Scientist: How does a nanobody grip a site where aromatic rings and a proline lie among glycines, serines and lysines? Our target is an SH3b domain-containing protein from Lactobacillus psittaci.

Target sequence: MPRFDISVNEILKVTNKQGLKVYSSPNGDGKLTGQVLPYGSSWKVSRELNNGYLWLKVGTNQWIIGYENELNK

Starting nanobody: QVQLVETGGGLVQAGGSLRLSCAASGRSLSDFAIAWFRQAPGTEREFVALIVTEDDATYADSVKGRFVISRDNDKNMAYLQMNSLKSEDTAIYYCGAWTVEYDPDRGEYNFNNYWGQGTQVTVSS

Backbone model:
């Protein structure tokens, strides 16, 4: 499976009604930061990374899992 | 930095109303999107409402039509008017504030968010 890691300039709209949990890293050592992105909010995405899951970077050490934004609509 | 303090919680009978306030200090709330979350014992913190601008608000389905979020940037305050309260609305209510900030060392934006200490709302039957 091809991996990729690209710079982007996209907008993430939070469509998960429970909000999006924020992770410190897309790697295996990443942890939940305890932050949440609220439902209805919008965030700039600077990187997309696929390592088996699609990860979106919203800040330094601030990542979300793209699939989670498809849940709880 | 911003500091947030919630007030207005208390004990109320089902069907009653309460108005929660979120007072900000240290920085203007006009820089922030403001949200209310709530947490009942044994549960995760749950989204209630978000206000980005005075005319741009989003609500959880469970509170639509009963709760109204608002802000008064001149007073550095945000509010949650809670009407037609139900026992399932019993929780600690938290005010949160979100903003983006530029990180010059990395040449990128990131976000910061801040929470108040919470205020208890108890709805009796």
């Amino acid at each position: 499976m091809p991996r990729f890691d690209i710079s982007v300039n996209e907008i993430l709209k939070v469509t998960n009604k429970q909000g999006l949990k924020v992770y410190s890293s897309p790697n295996g050592d990443g942890k939940l930061t305890g932050q949440v992105l609220p439902y209805g909010s919008s965030w700039k995405v600077s990187r997309e990374l696929n390592n088996g899951y699609l990860w979106l970077k919203v800040g330094t050490n601030q990542w979300i899992i793209g699939y989670e934004n498809e849940l709880n609509k | 930095q911003v500091q947030l303090v919630e007030t207005g919680g208390g004990l109320v009978q089902a069907g009653g109303s309460l108005r929660l306030s979120c007072a900000a200090s240290g920085r203007s709330l006009s820089d922030f999107a403001i949200a209310w979350f709530r947490q009942a014992p044994g549960t995760e913190r749950e989204f209630v409402a978000l206000i980005v601008t005075e005319d741009d608000a989003t609500y959880a389905d469970s509170v639509k039509g009963r709760f109204v979020i608002s802000r008064d940037n001149d007073k550095n305050m945000a509010y949650l008017q809670m009407n037609s309260l139900k026992s399932e609305d019993t929780a600690i209510y938290y005010c949160g504030a979100w903003t983006v900030e530029y990180d010059p060392d990395r040449g990128e934006y990131n976000f910061n968010n801040y929470w108040g200490q919470g205020t208890q709302v108890t709805v009796s039957s």

Colleague: It has to cover greasy patches while satisfying polar groups. Every structure and binding effect here is a prediction from modelling, with nothing measured. Numbering runs sequentially along each chain, without an antibody scheme. Initially, binder F37, F47 and L50 surround target P38, while CDR3 reaches target W43 and its neighbours.

Scientist: How does T58S/N113L alter the way the binder recognises the target?

Colleague: Predicted recognition worsens sharply, and no reliable pose emerges. Binder T58 in CDR2 rests on target Y39, and N113 in CDR3 hydrogen-bonds to target Q35. Serine lacks threonine's methyl and leucine cannot make that bond, so either could matter. The starting design remains the current lead.

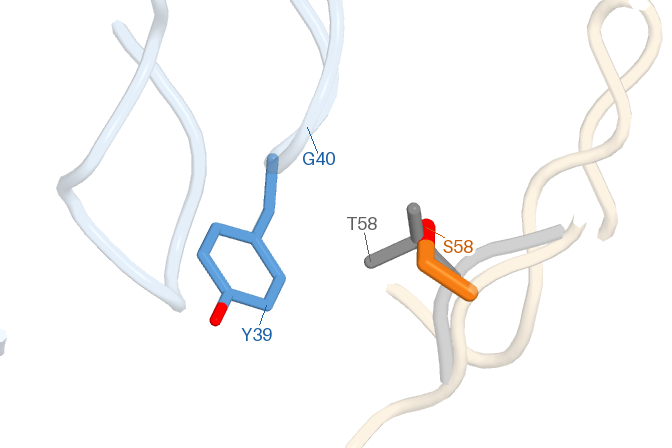
T58S near target Y39 and G40, overlaid on the earlier pose, with the old side chain gray, the new orange and target residues blue. Each close-up shows one of several predicted models, with close polar atoms joined by dashes; the text follows the consensus of the predictions, so the two can differ.

Scientist: What does W98Y/F111E do to affinity?

Colleague: It greatly reduces predicted affinity, leaving the placement uncertain. In CDR3, W98 bonds to target V36's backbone and lies against P38 and W43, while F111 nestles among target V22, L37, W43 and V58. Burying a charge there is plausibly costly, though the tyrosine may contribute. Neither stays.

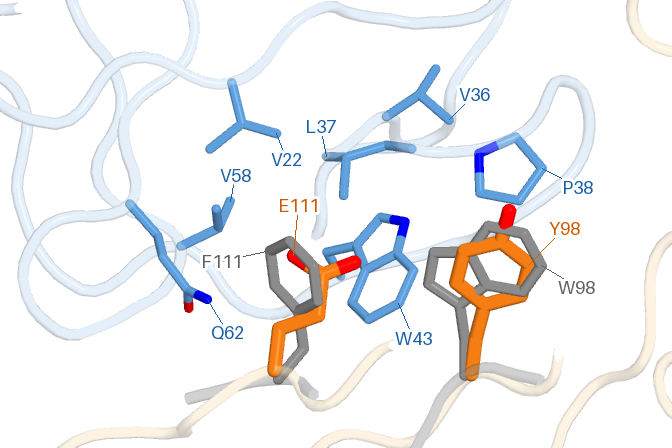
W98Y/F111E overlaid on the earlier pose, near target V36, L37, P38 and W43.

Scientist: Say we engineer in R106T/N113Q. Gain, loss or no real change?

Colleague: A predicted gain, and this becomes the current lead. In CDR3, T106 hydrogen-bonds to target T60, where arginine only made contact. Q113 trades asparagine's bond to target Q35 for packing against it, and its extra length reaches the V36 backbone. Either mutation could be responsible.

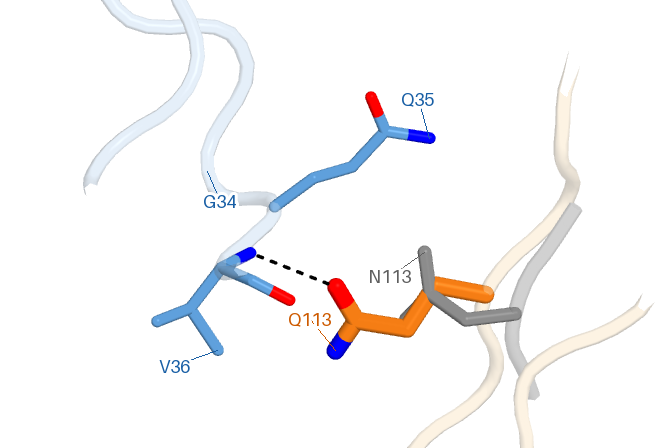
N113Q beside target G34, Q35 and V36.

Scientist: What happens to binding with A33Y/V100Q?

Colleague: It improves in the model, so both join the current lead. In CDR1, A33 had no stable contact, whereas Y33 lies against target S41 and W43 and bonds to S42's backbone. In CDR3, Q100 keeps valine's contact with target W43, adds K44, and bonds to the K44 and V58 backbone. Both seem to combine packing with polar pairing, despite a few contacts lost elsewhere.

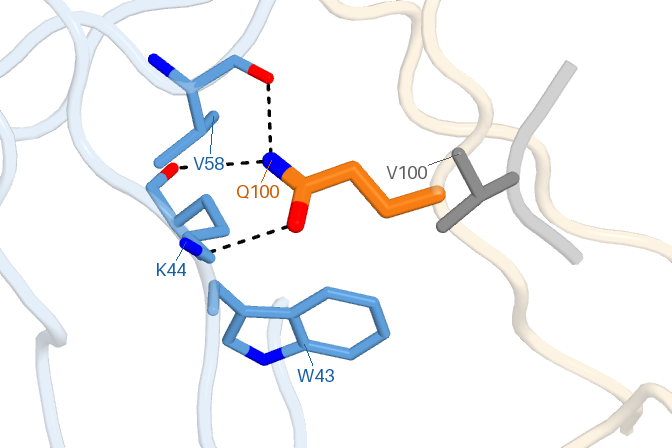
V100Q beside target W43, K44 and V58.

Scientist: How does recognition respond to L50I/Q100G?

Colleague: It is predicted to worsen, so we keep the current lead. In CDR2, isoleucine preserves leucine's contacts with target P38, G40 and S41. Glycine loses glutamine's hydrogen bonds and only grazes target W43, making it the likelier cause.

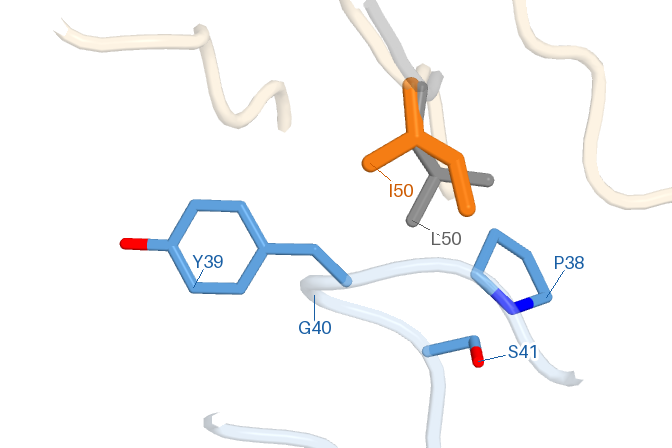
L50I against target P38, Y39, G40 and S41.

Scientist: Where does L50V/Y59W take affinity?

Colleague: Down, by prediction, and the pair is dropped. The shorter valine retains target G40 but loses P38 and S41. At CDR2 position 59, either ring merely brushes target Y39, so the lost reach at 50 looks more important.

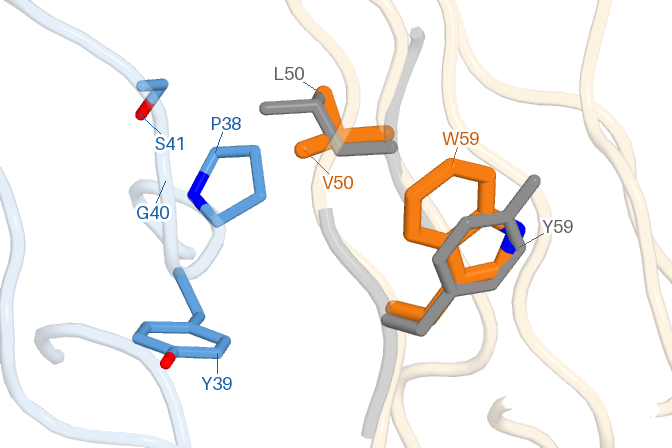
L50V/Y59W near target P38, Y39, G40 and S41.

Scientist: Is L50E/E108R a gain, a loss or neither?

Colleague: A large predicted loss, with no dependable pose. Glutamate would put charge against target P38, and arginine would replace CDR3's salt bridge to target K57 with like charges. Either could hurt, and the current lead stands.

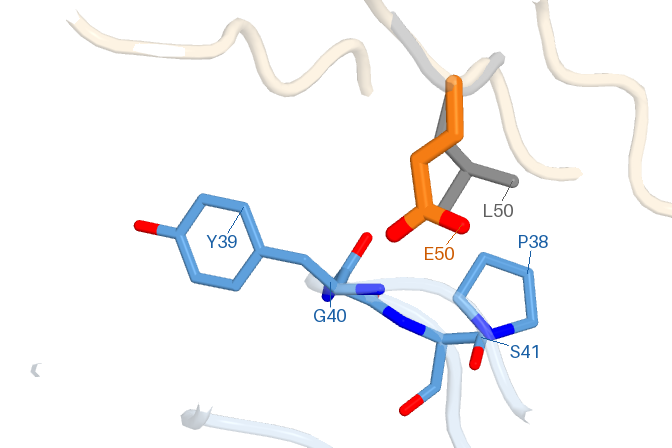
L50E overlaid on the earlier pose, near target P38, G40 and S41.

Scientist: What happens if we go with Y33K/Q100A?

Colleague: Modelled binding gets much weaker, and the pose is unresolved. Alanine cannot make glutamine's bonds, while lysine replaces the ring beside target W43 with a flexible, charged chain. Their shares cannot be separated, and both are discarded.

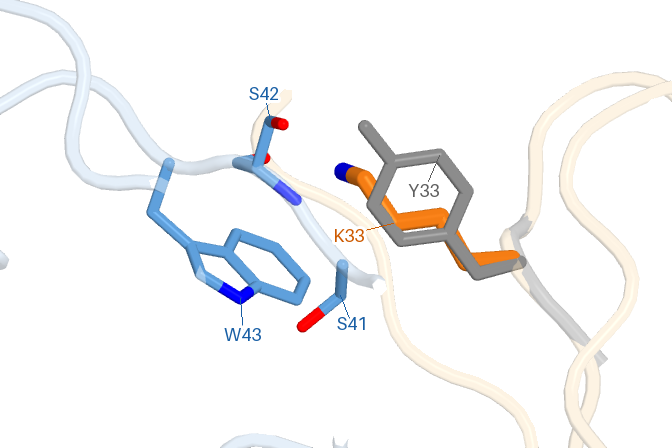
Y33K overlaid on the earlier pose, near target S41, S42 and W43.

Scientist: How does Y33R/T58D change recognition?

Colleague: It worsens greatly in the prediction, so the current lead holds. R33 retains the bond to target S42 and contact with W43 but loses S41. D58 keeps target Y39 but loses G40. These small changes hardly explain the drop, though partly burying new charges might.

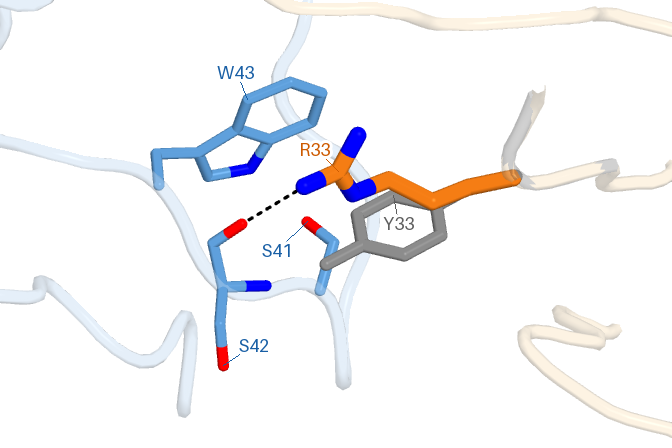
Y33R beside target S41, S42 and W43.

Scientist: What does Q100D/Y109V do to affinity?

Colleague: It reduces computed affinity, and neither is kept. The shorter aspartate still meets target W43 but loses glutamine's backbone bonds. In CDR3, V109 gives up tyrosine's packing on target K44 and a backbone bond with T60. New bonds from binder E108 and N110 to T60 apparently fail to compensate.

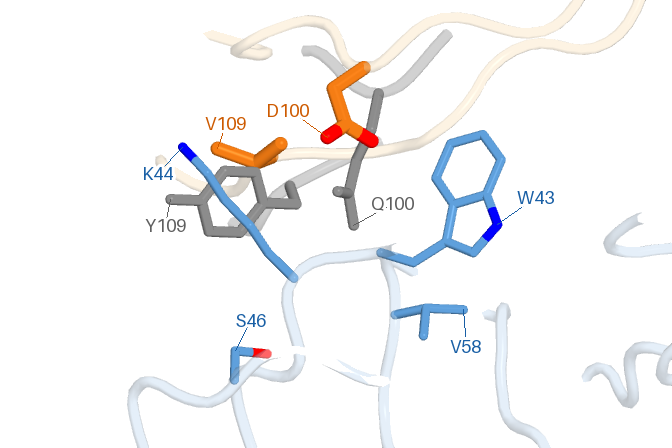
Q100D/Y109V near target W43, K44, S46 and V58.

Scientist: Say we introduce L50S/F111H. Gain or loss, if any?

Colleague: A large modelled loss, leaving the current lead in place. H111 reproduces phenylalanine's contacts with target Q35, L37, W43 and Q62. S50 bonds to target Y39's backbone but abandons leucine's packing. That suggests nonpolar bulk matters at 50, although histidine's polarity could also cost something.

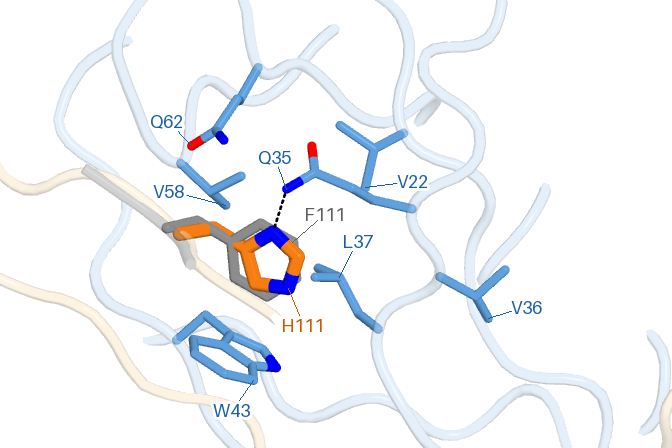
F111H among target Q35, L37, W43 and Q62.

Scientist: What happens to binding with T58K/N110T?

Colleague: Nothing really; the prediction is roughly unchanged, and we keep the current lead. K58 still leans on target Y39, perhaps through its hydrocarbon stem, but loses G40. Binder F47 and L50 also shed some packing. CDR3 position 110 only skims the target with either residue.

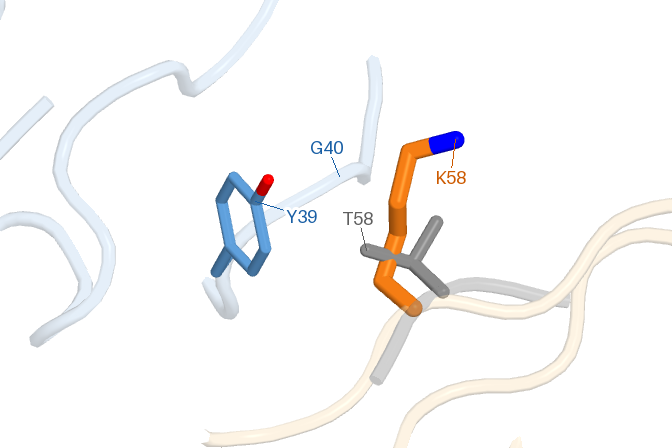
T58K beside target Y39 and G40.

Scientist: How does L50F/E108D affect recognition?

Colleague: Predicted recognition is about the same, so neither is adopted. Phenylalanine covers target P38, G40 and S41 as leucine does. Aspartate preserves the salt bridge to target K57 and adds a bond to S46. Both appear to fill the existing roles.

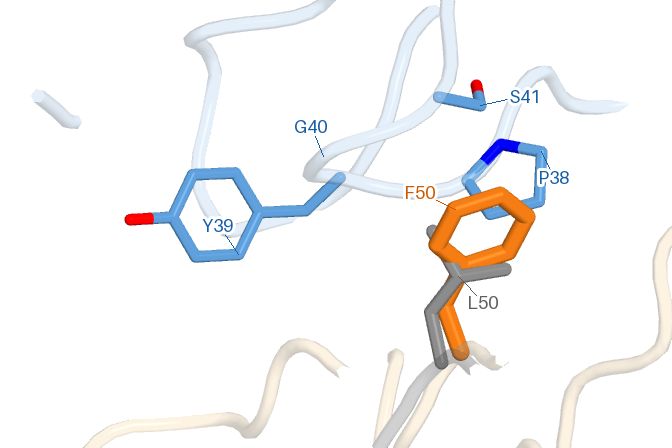
L50F against target P38, Y39, G40 and S41.

Scientist: What becomes of affinity with Y109N/Q113V?

Colleague: It falls in the model, and the current lead stays. N109 loses the packing on target K44 and the backbone bond with T60. V113 still touches target Q35 but has no side-chain group to bond with V36. Either loss could explain it.

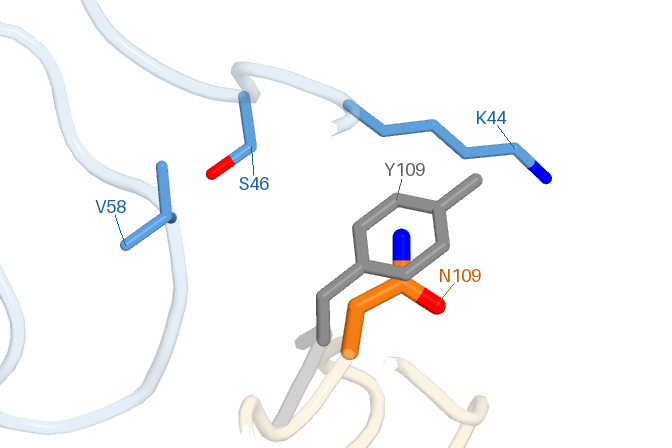
Y109N near target K44, S46 and V58.

Scientist: Would Y59V/Q100Y bring a gain, a loss or no change?

Colleague: A predicted loss, so we leave it out. Position 59 stays marginal. Y100 keeps target W43 and K44, including the bond to K44, but misses V58's backbone, and binder Y109 loses its bond with target T60. Glutamine's amide, both donor and acceptor, may fit better.

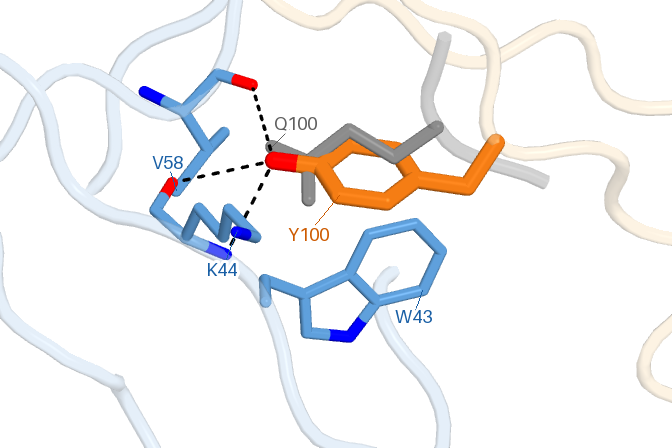
Q100Y beside target W43, K44 and V58.

Scientist: What happens if we choose Y33N/Q100V?

Colleague: Predicted binding gets far weaker, without a trustworthy pose, so both are set aside. Valine forfeits the bonds to target K44 and V58, and asparagine removes the ring beside S41 and W43. Earlier designs docked with V100 and A33, so asparagine may bring its own penalty.

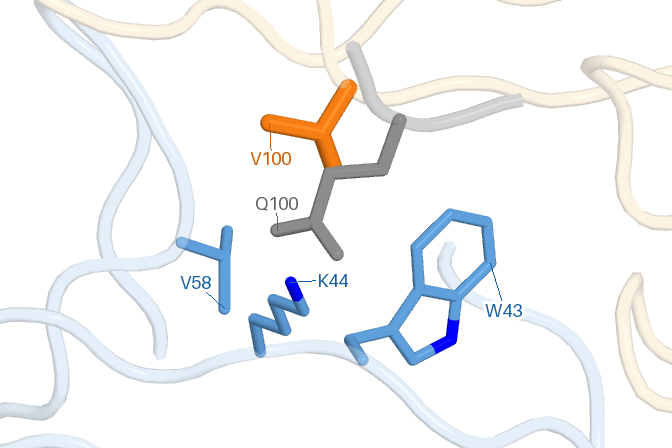
Q100V overlaid on the earlier pose, near target W43, K44 and V58.

Scientist: How does E108Q/N110L alter recognition?

Colleague: It is essentially unchanged in the model, as is the current lead. Q108 replaces the salt bridge to target K57 with a hydrogen bond, suggesting the charge is dispensable. L110, like asparagine, scarcely meets target G59, T60 and Q62.

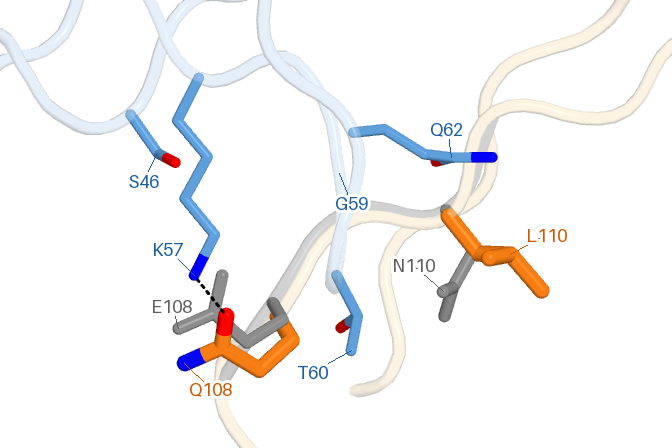
E108Q/N110L near target K57, G59, T60 and Q62.

Scientist: What does W98F/F111A do to affinity?

Colleague: It raises predicted affinity, and both enter the current lead. F98 keeps target P38 and W43 but loses the bond to V36. A111 gives up packing on target Q35, L37 and Q62, yet still touches W43, and its backbone now bonds to Q35 as well as Q62. Binder E108 and N110 gain bonds to target T60, while Y109 loses its own and Y33 slips off W43. Smaller side chains may let CDR3 settle differently, but neither mutation earns the credit alone.

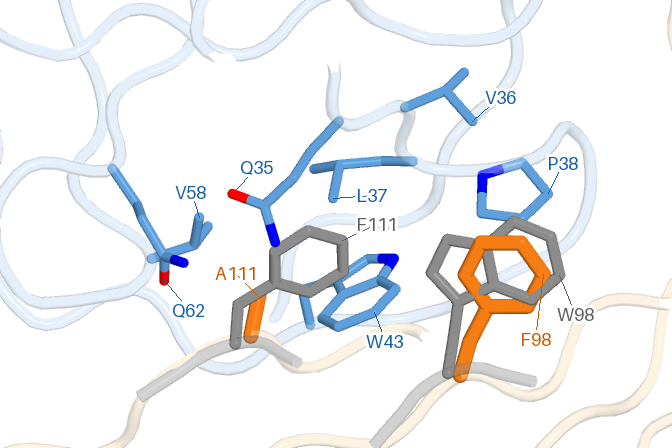
W98F/F111A among target Q35, V36, P38, W43 and Q62.

Scientist: Which design comes out best overall?

Colleague: That one, carrying A33Y/W98F/V100Q/R106T/F111A/N113Q. It has a confidently modelled interface and is predicted to bind far better than the start.

Final sequence: QVQLVETGGGLVQAGGSLRLSCAASGRSLSDFYIAWFRQAPGTEREFVALIVTEDDATYADSVKGRFVISRDNDKNMAYLQMNSLKSEDTAIYYCGAFTQEYDPDTGEYNANQYWGQGTQVTVSS

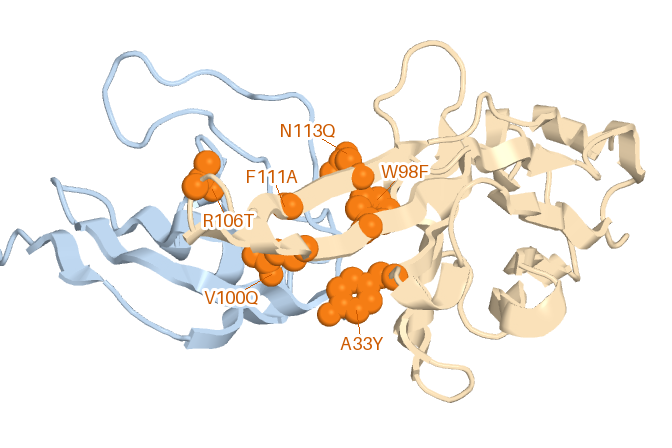
The final complex, with the target pale blue, the binder pale orange and side chains that differ from the start as orange spheres.

Scientist: So what does this target want from a binder?

Colleague: The predictions favor nonpolar cover over target P38, from binder F37, F47, F98 and a leucine or phenylalanine at 50. They also favor neutral side chains that both pack and bond to target backbone: Y33 at S42, Q100 at K44 and V58, and Q113 at V36. Binder Y109 rests on target K44, D61 pairs with K17, and an acid or amide at 108 meets K57. Position 111 can be small, at least alongside F98, with its backbone doing the bonding.

Because mutations come in pairs, the warnings are tentative. The predictions argue against small or polar residues at 50, positive charge at 33 or 108, acid at 58 or 111, and replacing Q100 or Y109.